The starting design is an antibody Fv directed at an acyl-CoA-binding protein homolog from sand flies (Phlebotominae), or possibly one domain of that protein. Nothing here has been assayed: every structure and every effect on binding is a model's prediction.

Target: MSLDEKFNEAAKTAREISDKVTKEEWMEVYALYKQATEGDNYRGRPSMGDIRGKALWQAWFNLIGMDQCEAKEKYITFVEQLCQVHRTNLN

Starting design: VH: EVKLQQSGAELARPGTSVKLSCKASGYDFTQSLMQWIKQRPGQGLEWIGAVFPNRGSTRFSQKFKGKATLTADKSSSTAYMQLSSLSSEDSAVYFCARDYYSGNYIYFFLFGYWGQGTSVTVSA VL: DIVMTQSQKFMSTSIGDRVSITCKASQNIGNNVAWYQQKPGQSPKLLIYSASNRNTGVPDRFIGSESGTDFTLTISNMQSEDLADYFCQQYTPGQSAFGAGTKLELK

Structure prediction before any mutation:
């Protein structure tokens, strides 16, 4: 499978397990996805009252300069790791 | 207050390398890009590239890929630029700069704070 | 690649005059335009961002304006300390390019 095909499959998997991951795990899934699909976060920082939006913004911001192909690879690996953890717990 | 203190003037021979430094204070060094700008005598300004000290990643203008190497040391809040294979065209003043902040808002690639500049002279 | 063109390299002016420095972008860049002032031996100083917003401490006589891809820095009531080089810059995210500069000189 191509990198893009693997990435799209990982995105489907992430949606299927989204209710099982922690907030911190989801922030990393979100950040890698945004870096892979949109590149560097040069968007305006959310207002101080938007706590969840700020955390997601910051997680993506911290990835500035990561190549989009690298972000896809890291996304795929991270989603696979999450599947192993949560598949084991699901028995 | 934001302060960017650059290293002293450099005199170098063609074909050698120099490494310039920019020490930052007055803000969280890991939360801003550090930018580098070139100005040849009597000439305009050219953006070279940026380093993100948080993860050490870099972006470059196409012209300077292979000419400049950008790094950052978080423990000393210091950014570095190494210029390789020096020629007379590299004789210039080099500035570091930080992006402009208006309150909580970041204006990326808008140079709000500047170092004093470092002169590099490449003589044959 | 976005090119910023300052067609006037030099402009002669007098104390008290109204002077306008122009800059043209090669494509639509919205209001992602800044103006810098640079005096001999000094670093550039940010005057205007977002085409028309003055940076903190910049006197009211410095006025930025835009029309399409044409951008103007106007100095009303020119002062002796305003004699300097002026550069426009585009800062569309992930990119940066400067105009060649305009030097203000006394007549």
């Amino acid at each position: 499978m191509s990198l893009d095909e693997k990435f799209n499959e990982a995105a489907k998997t992430a949606r299927e397990i989204s209710d099982k991951v922690t907030k911190e795990e989801w922030m990393e899934v979100y950040a890698l996805y945004k870096q892979a699909t949109e590149g560097d976060n040069y968007r305006g920082r959310p207002s101080m009252g938007d706590i969840r939006g700020k955390a997601l913004w910051q997680a993506w911001f911290n990835l500035i300069g990561m190549d989009q192909c690298e972000a896809k690879e890291k996304y795929i690996t991270f989603v696979e790791q999450l599947c192993q953890v949560h598949r084991t717990n699901l028995n | 207050e934001v302060k960017l203190q650059q290293s002293g003037a450099e005199l170098a021979r063609p074909g050698t390398s120099v490494k310039l430094s920019c020490k930052a204070s007055g803000y969280d060094f890991t939360q801003s890009l550090m930018q580098w700008i070139k100005q040849r005598p009597g000439q305009g300004l050219e953006w070279i590239g940026a380093v993100f000290p948080n993860r050490g990643s870099t972006r470059f203008s196409q012209k300077f890929k292979g000419k400049a190497t950008l790094t950052a040391d978080k423990s000393s809040s210091t950014a570095y630029m190494q210029l390789s294979s020096l020629s007379s065209e590299d004789s210039a003043v080099y500035f570091c700069a930080r992006d402009y902040y208006s309150g909580n808002y970041i204006y990326f690639f808008l140079f709000g704070y500047w170092g004093q500049g470092t002169s590099v002279t490449v003589s044959a | 690649d976005i090119v910023m063109t300052q067609s006037q390299k030099f402009m002669s002016t007098s104390i008290g005059d109204r002077v306008s420095i122009t800059c043209k972008a090669s494509q639509n860049i919205g209001n992602n335009v800044a103006w810098y002032q640079q005096k001999p031996g000094q670093s550039p100083k940010l005057l205007i961002y977002s085409a028309s917003n003055r940076n903190t401490g910049v006197p009211d006589r410095f006025i930025g304006s835009e029309s399409g891809t044409d951008f103007t820095l106007t100095i009303s009531n020119m002062q002796s300390e305003d004699l300097a080089d002026y550069f426009c810059q585009q800062y569309t995210p992930g990119q940066s390019a400067f105009g060649a500069g305009t030097k203000l000189e006394l007549k």

Numbering runs sequentially along each chain. H: marks the heavy chain and L: the light chain, and target residues have no prefix.

The heavy chain makes most of the contact. In CDR-H3, H:F108 lies against Y42 and F61, H:F109 against Y42, H:I106 against R45 and W57, and H:Y105 against G44, while H:N104 hydrogen-bonds to R45 and the P46 backbone. In CDR-H2, H:F52 covers F61, N62 and I64, H:R55 rests on L63 and M66, H:S57 bonds to the I64 backbone, and H:R59 forms a salt bridge with D40. H:Q31 bonds to Q58, and L:P93 meets Y42. Each design is built from, and compared with, the current lead, which at first is this one.

The L:P93→G variant is predicted to bind less strongly. The proline ring in CDR-L3 rests on Y42, whereas glycine keeps no steady contact, and H:R59 also slips off G65. The replacement removes a nonpolar surface and loosens the backbone, and either could account for the loss.

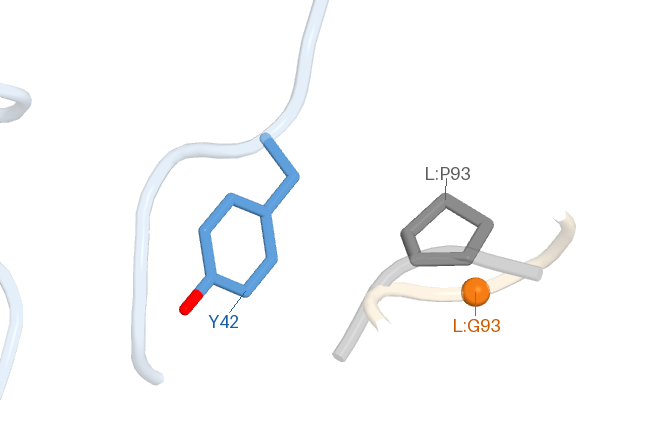
L:P93→G beside Y42, with the old side chain in gray, the new one in orange and the target in blue. Throughout, dashed lines are the polar contacts of just the one model drawn; the description keeps to bonds found in a majority of the models.

For H:F108→G, the computed consequence for complex formation is a large loss. The phenylalanine bridges Y42 and F61, and without it the model cannot place the binder with confidence. This suggests that the ring anchors CDR-H3 between the target's aromatic residues.

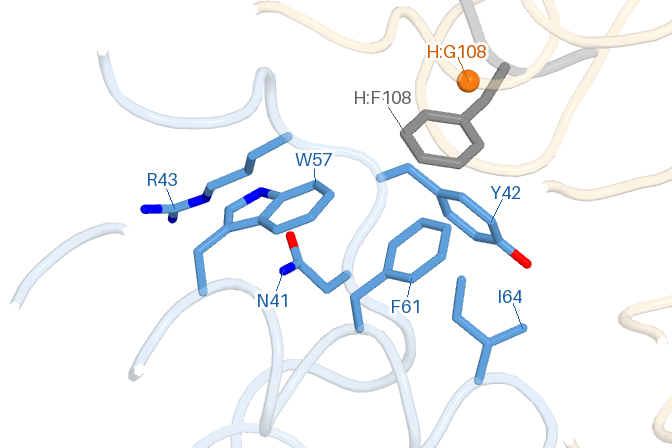
H:F108→G among Y42, W57, F61 and I64.

The prediction for H:I106→W together with H:F108→W is a large loss of binding. The original pair fits against R45, W57, Y42 and F61, but the variant has no reliable pose. Two indole rings may be too bulky for this space, although neither can be blamed individually.

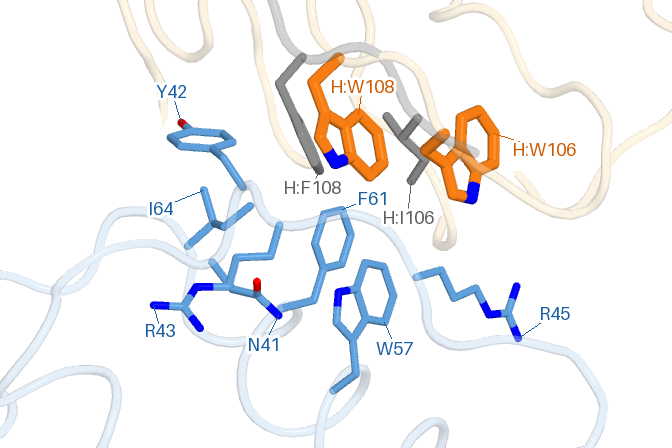
H:I106→W and H:F108→W near Y42, R45, W57 and F61.

Set against the current lead, the design with H:F52→Y and H:I106→V is computed to be inferior. The tyrosine stays on F61 and hydrogen-bonds to Q58 and N62, but gives up the packing on I64. The shorter valine no longer reaches R45 or W57, and H:R55 shifts from L63 and M66 to N62. The new polar contacts apparently do not repay the lost packing, though the two replacements cannot be separated.

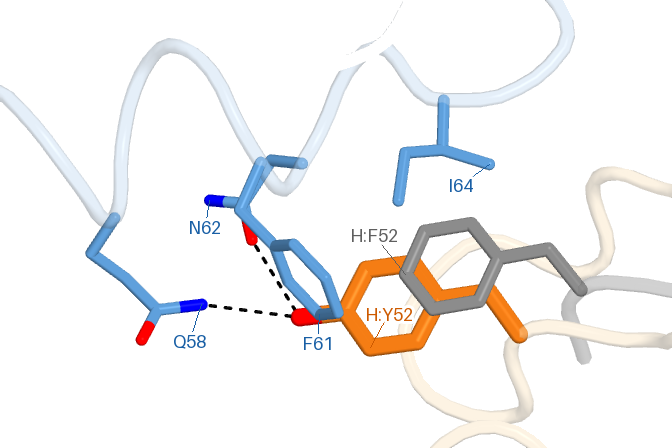
H:F52→Y with Q58, F61, N62 and I64.

If the binder undergoes H:R55→S and H:S57→T, its complex is expected to form far less readily. No dependable pose remains. Serine is too short to lie along L63 and M66 as arginine does, and threonine adds a methyl group where serine meets the I64 backbone and G65. Either might unsettle CDR-H2.

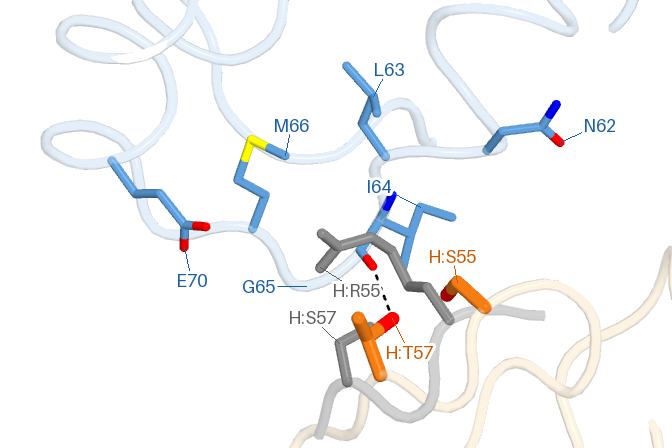
H:R55→S and H:S57→T along L63, I64, G65 and M66.

The variant carrying H:F52→I and H:F108→N is predicted to bind much less strongly. Both rings that flank F61 are gone, and the binder's position becomes uncertain. Isoleucine is nonpolar but differently shaped, while asparagine is small and polar. The earlier glycine result suggests that losing H:F108 could suffice.

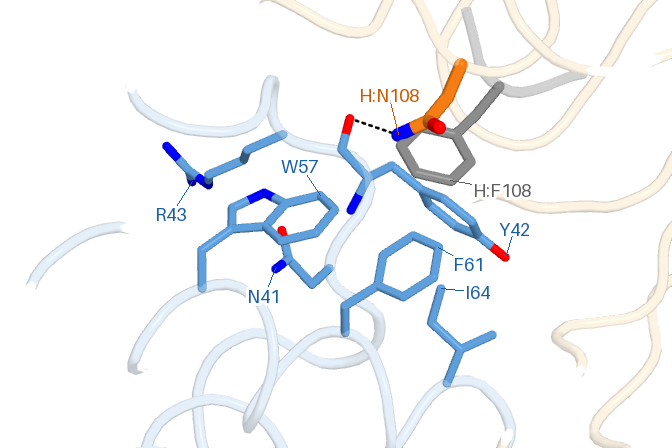
H:F108→N among Y42, W57, F61 and I64.

H:Q31→N makes essentially no difference to predicted complex formation. The shorter amide in CDR-H1 keeps the hydrogen bond to Q58 and adds contact with F61, while H:R55 loses M66. Either amide seems to serve, and the starting design remains the lead.

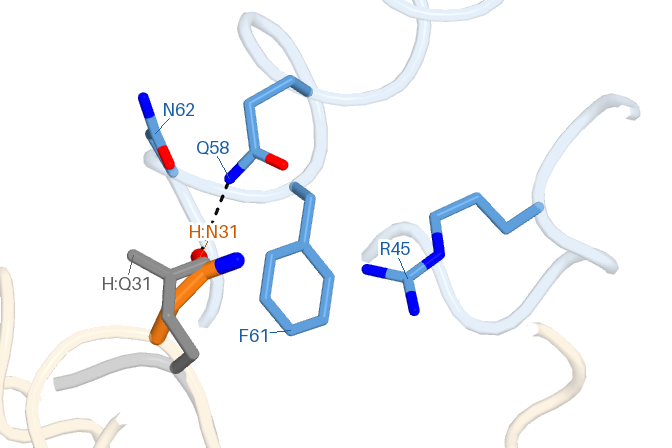
H:Q31→N near Q58, F61 and N62.

The computed verdict on H:I106→E is a large loss. Isoleucine presses against R45 and W57, whereas glutamate leaves the model without a convincing complex. An acid beside arginine may look attractive, but this site probably calls for nonpolar packing, and burying a carboxylate is costly.

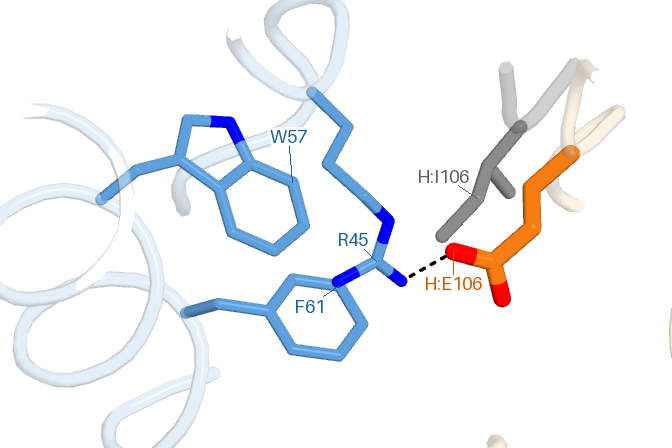
H:I106→E beside R45, W57 and F61.

Compared with the current lead, H:Y105→G is predicted to give superior binding. The tyrosine rests only on G44, and glycine has no lasting contact at all, so the contacts do not explain the gain. Perhaps removing the bulky ring lets CDR-H3 settle more comfortably. This design becomes the lead.

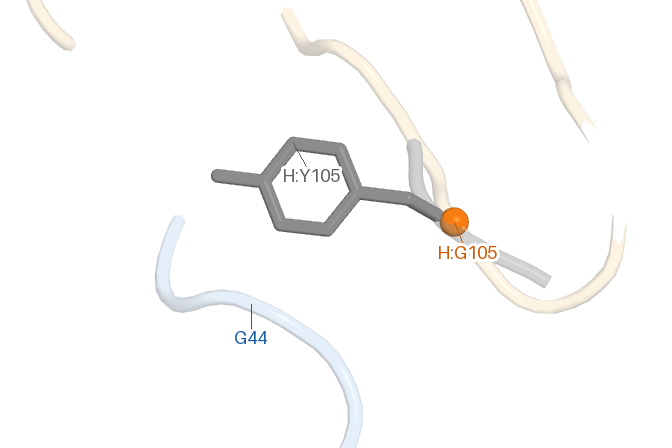
H:Y105→G next to G44.

With L:G94→W, the complex is expected to form far less readily. This CDR-L3 glycine only grazes Y42, and the tryptophan variant cannot be positioned reliably. A residue with little contact may still matter by leaving room or by allowing a tight backbone turn.

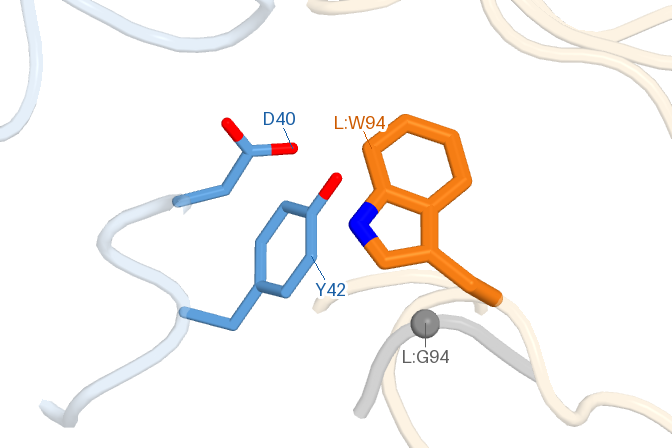
L:G94→W near D40 and Y42, with the variant laid onto the earlier design's pose.

The H:F108→D variant is predicted to bind far more weakly. In the current lead, the phenylalanine touches W57 as well as Y42 and F61. Aspartate offers this aromatic cluster a charge in place of a flat nonpolar face, which plausibly explains why no trustworthy pose emerges.

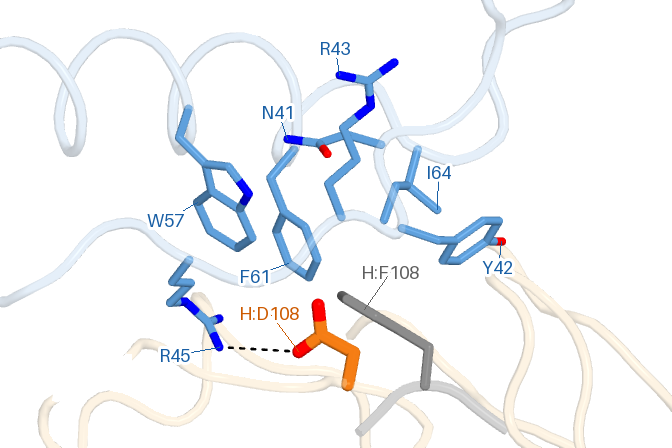
H:F108→D among Y42, W57, F61 and I64.

For H:L33→Y, the modelled effect on complex formation is a loss. Leucine in CDR-H1 just brushes Y42 and I64, while tyrosine packs against both and hydrogen-bonds to Y42. H:R55 also gains a salt bridge with E70, and H:R59 a bond to Y42. However, H:R59 leaves G65, and H:N104 loses its bonds to R45 and the P46 backbone. The larger ring seems to gain locally by shifting the binder at the expense of CDR-H3.

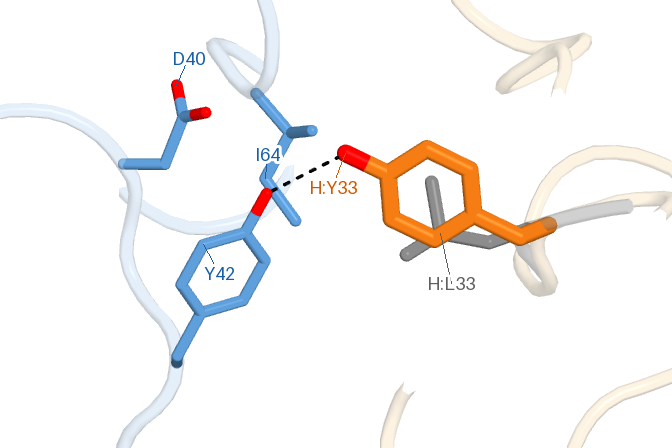
H:L33→Y with D40, Y42 and I64.

The prediction for H:L33→F combined with L:G94→K is a large loss. Both original residues sit lightly against Y42, and enlarging them leaves the binding mode unresolved. Crowding is a reasonable inference, since a larger residue has already fared poorly at each position alone.

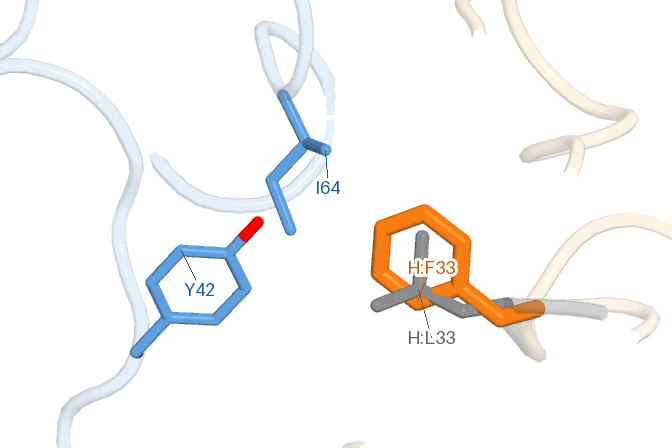
H:L33→F near Y42 and I64.

Measured against the current lead by computation, the design with H:Y101→F and H:F109→Y is far inferior. It removes a hydroxyl from a ring that skims R45 and adds one to a ring lying on Y42, and no clear pose results. The new hydroxyl may lack room or a partner, or the old one may support CDR-H3. The contacts cannot decide between these.

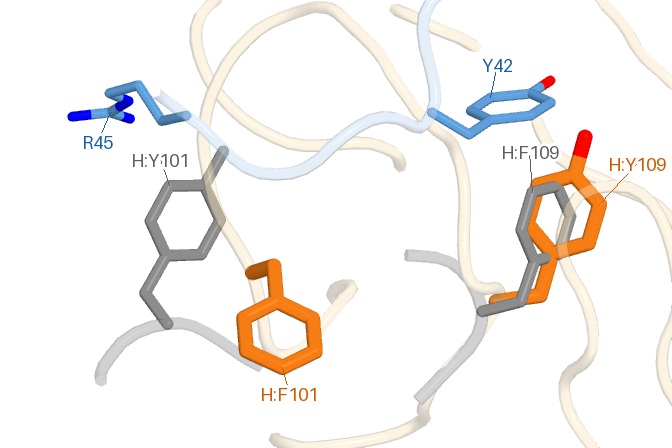
H:Y101→F and H:F109→Y near R45 and Y42, with the variant laid onto the earlier design's pose.

If the binder undergoes H:N54→L, the complex is expected to form more readily. Asparagine at this CDR-H2 position hardly reaches N62, whereas leucine packs against it. Even a polar target residue offers surface for close packing, and leucine probably uses it without the cost of stripping water from an amide of its own. This design is the new lead.

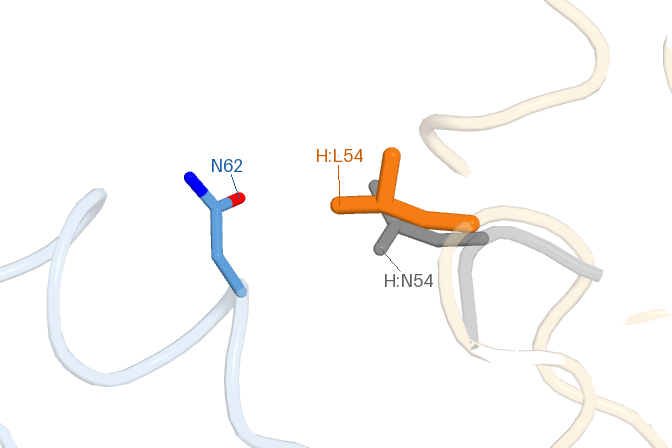
H:N54→L beside N62.

The variant with H:S57→A and H:G105→D is predicted to bind more strongly. Alanine stays on G65 but cannot hydrogen-bond to the I64 backbone, a role that H:R55 takes over. The aspartate has no steady target contact, yet its neighbor H:N104 gains a bond to K54, and H:F108 picks up contact with W57. A negative charge may suit the vicinity of R45 and K54, but neither replacement is tested alone. Both are carried forward in the lead.

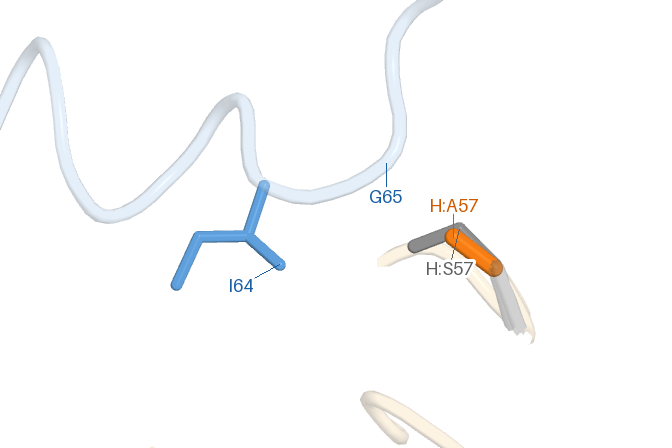
H:S57→A next to I64 and G65.

Introduced into this lead, L:G94→W brings a large predicted loss in complex formation. Here a pose is obtained, with tryptophan hydrogen-bonding to D40 and Y42, where glycine barely made contact. H:R55 gains a bond to the L63 backbone and H:I106 reaches F61. But H:N104, though now packed against R45, loses its backbone bond to that residue, its bond to the P46 backbone and its contact with M48. As with H:L33→Y, added bulk beside Y42 appears to disturb CDR-H3.

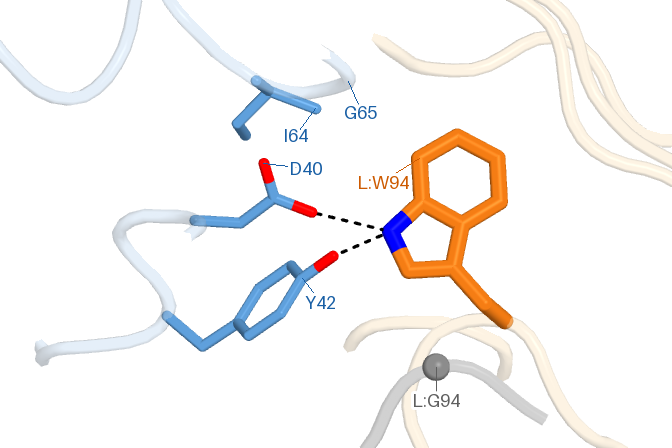
L:G94→W with D40, Y42, I64 and G65, with the old binder laid onto the new pose.

The computed verdict on H:F52→W with H:F109→L is a large loss, and the binder has no well-defined placement. Tryptophan may overfill the site formed by F61, N62 and I64, while leucine withdraws an aromatic face from Y42. Their separate effects are unknown.

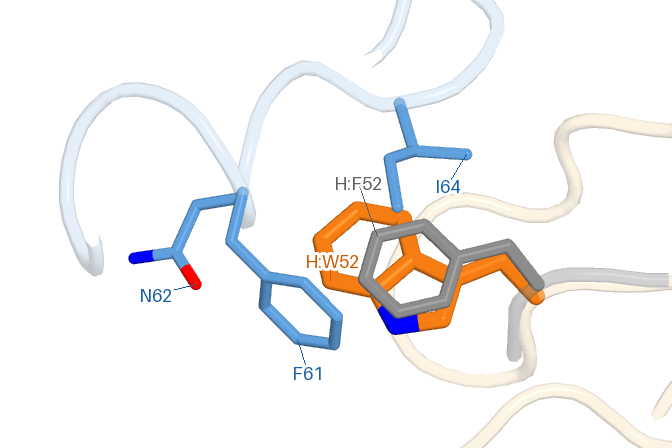
H:F52→W near F61, N62 and I64, with the variant laid onto the earlier design's pose.

The best design overall therefore differs from the start by H:N54→L, H:S57→A and H:Y105→D, the last reached by way of glycine. It is predicted to bind far better than the starting design, with moderate confidence in its modelled interface.

Final design: VH: EVKLQQSGAELARPGTSVKLSCKASGYDFTQSLMQWIKQRPGQGLEWIGAVFPLRGATRFSQKFKGKATLTADKSSSTAYMQLSSLSSEDSAVYFCARDYYSGNDIYFFLFGYWGQGTSVTVSA VL: DIVMTQSQKFMSTSIGDRVSITCKASQNIGNNVAWYQQKPGQSPKLLIYSASNRNTGVPDRFIGSESGTDFTLTISNMQSEDLADYFCQQYTPGQSAFGAGTKLELK

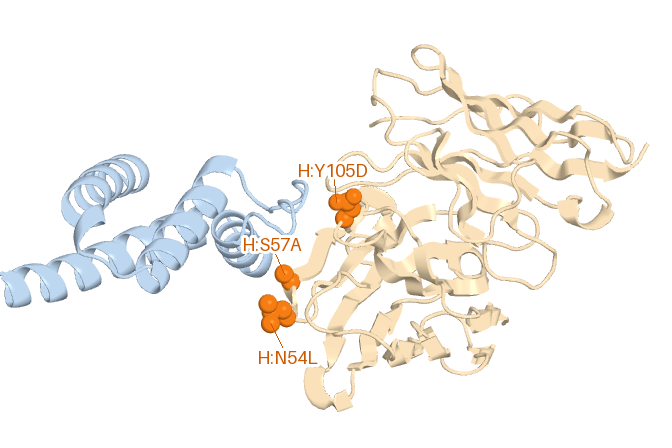
The whole final complex, with the target in pale blue, the binder in pale orange and the side chains that differ from the start as orange spheres.

The predictions favor a binder that covers the target's Y42, W57 and F61 with closely fitted nonpolar side chains. Phenylalanine at H:108 and isoleucine at H:106 have the clearest support, together with proline at L:93. The phenylalanines at H:52 and H:109 are also worth keeping, although they were changed only alongside other residues. Around this core, the favored arrangement has leucine at H:54 against N62, arginine at H:55 along L63 to M66, a small residue at H:57 over G65, arginine at H:59 paired with D40, and either amide at H:31 for Q58. H:N104 should retain its bonds to R45 and the P46 backbone, while H:105 needs no target contact and can be glycine or aspartate.

The predictions disfavor acids at H:106 and H:108, removal of the H:108 ring, and extra bulk at H:33 or L:94 beside Y42. New hydrogen bonds are no assurance of a gain on this target when they come at the cost of existing packing or of the grip of CDR-H3.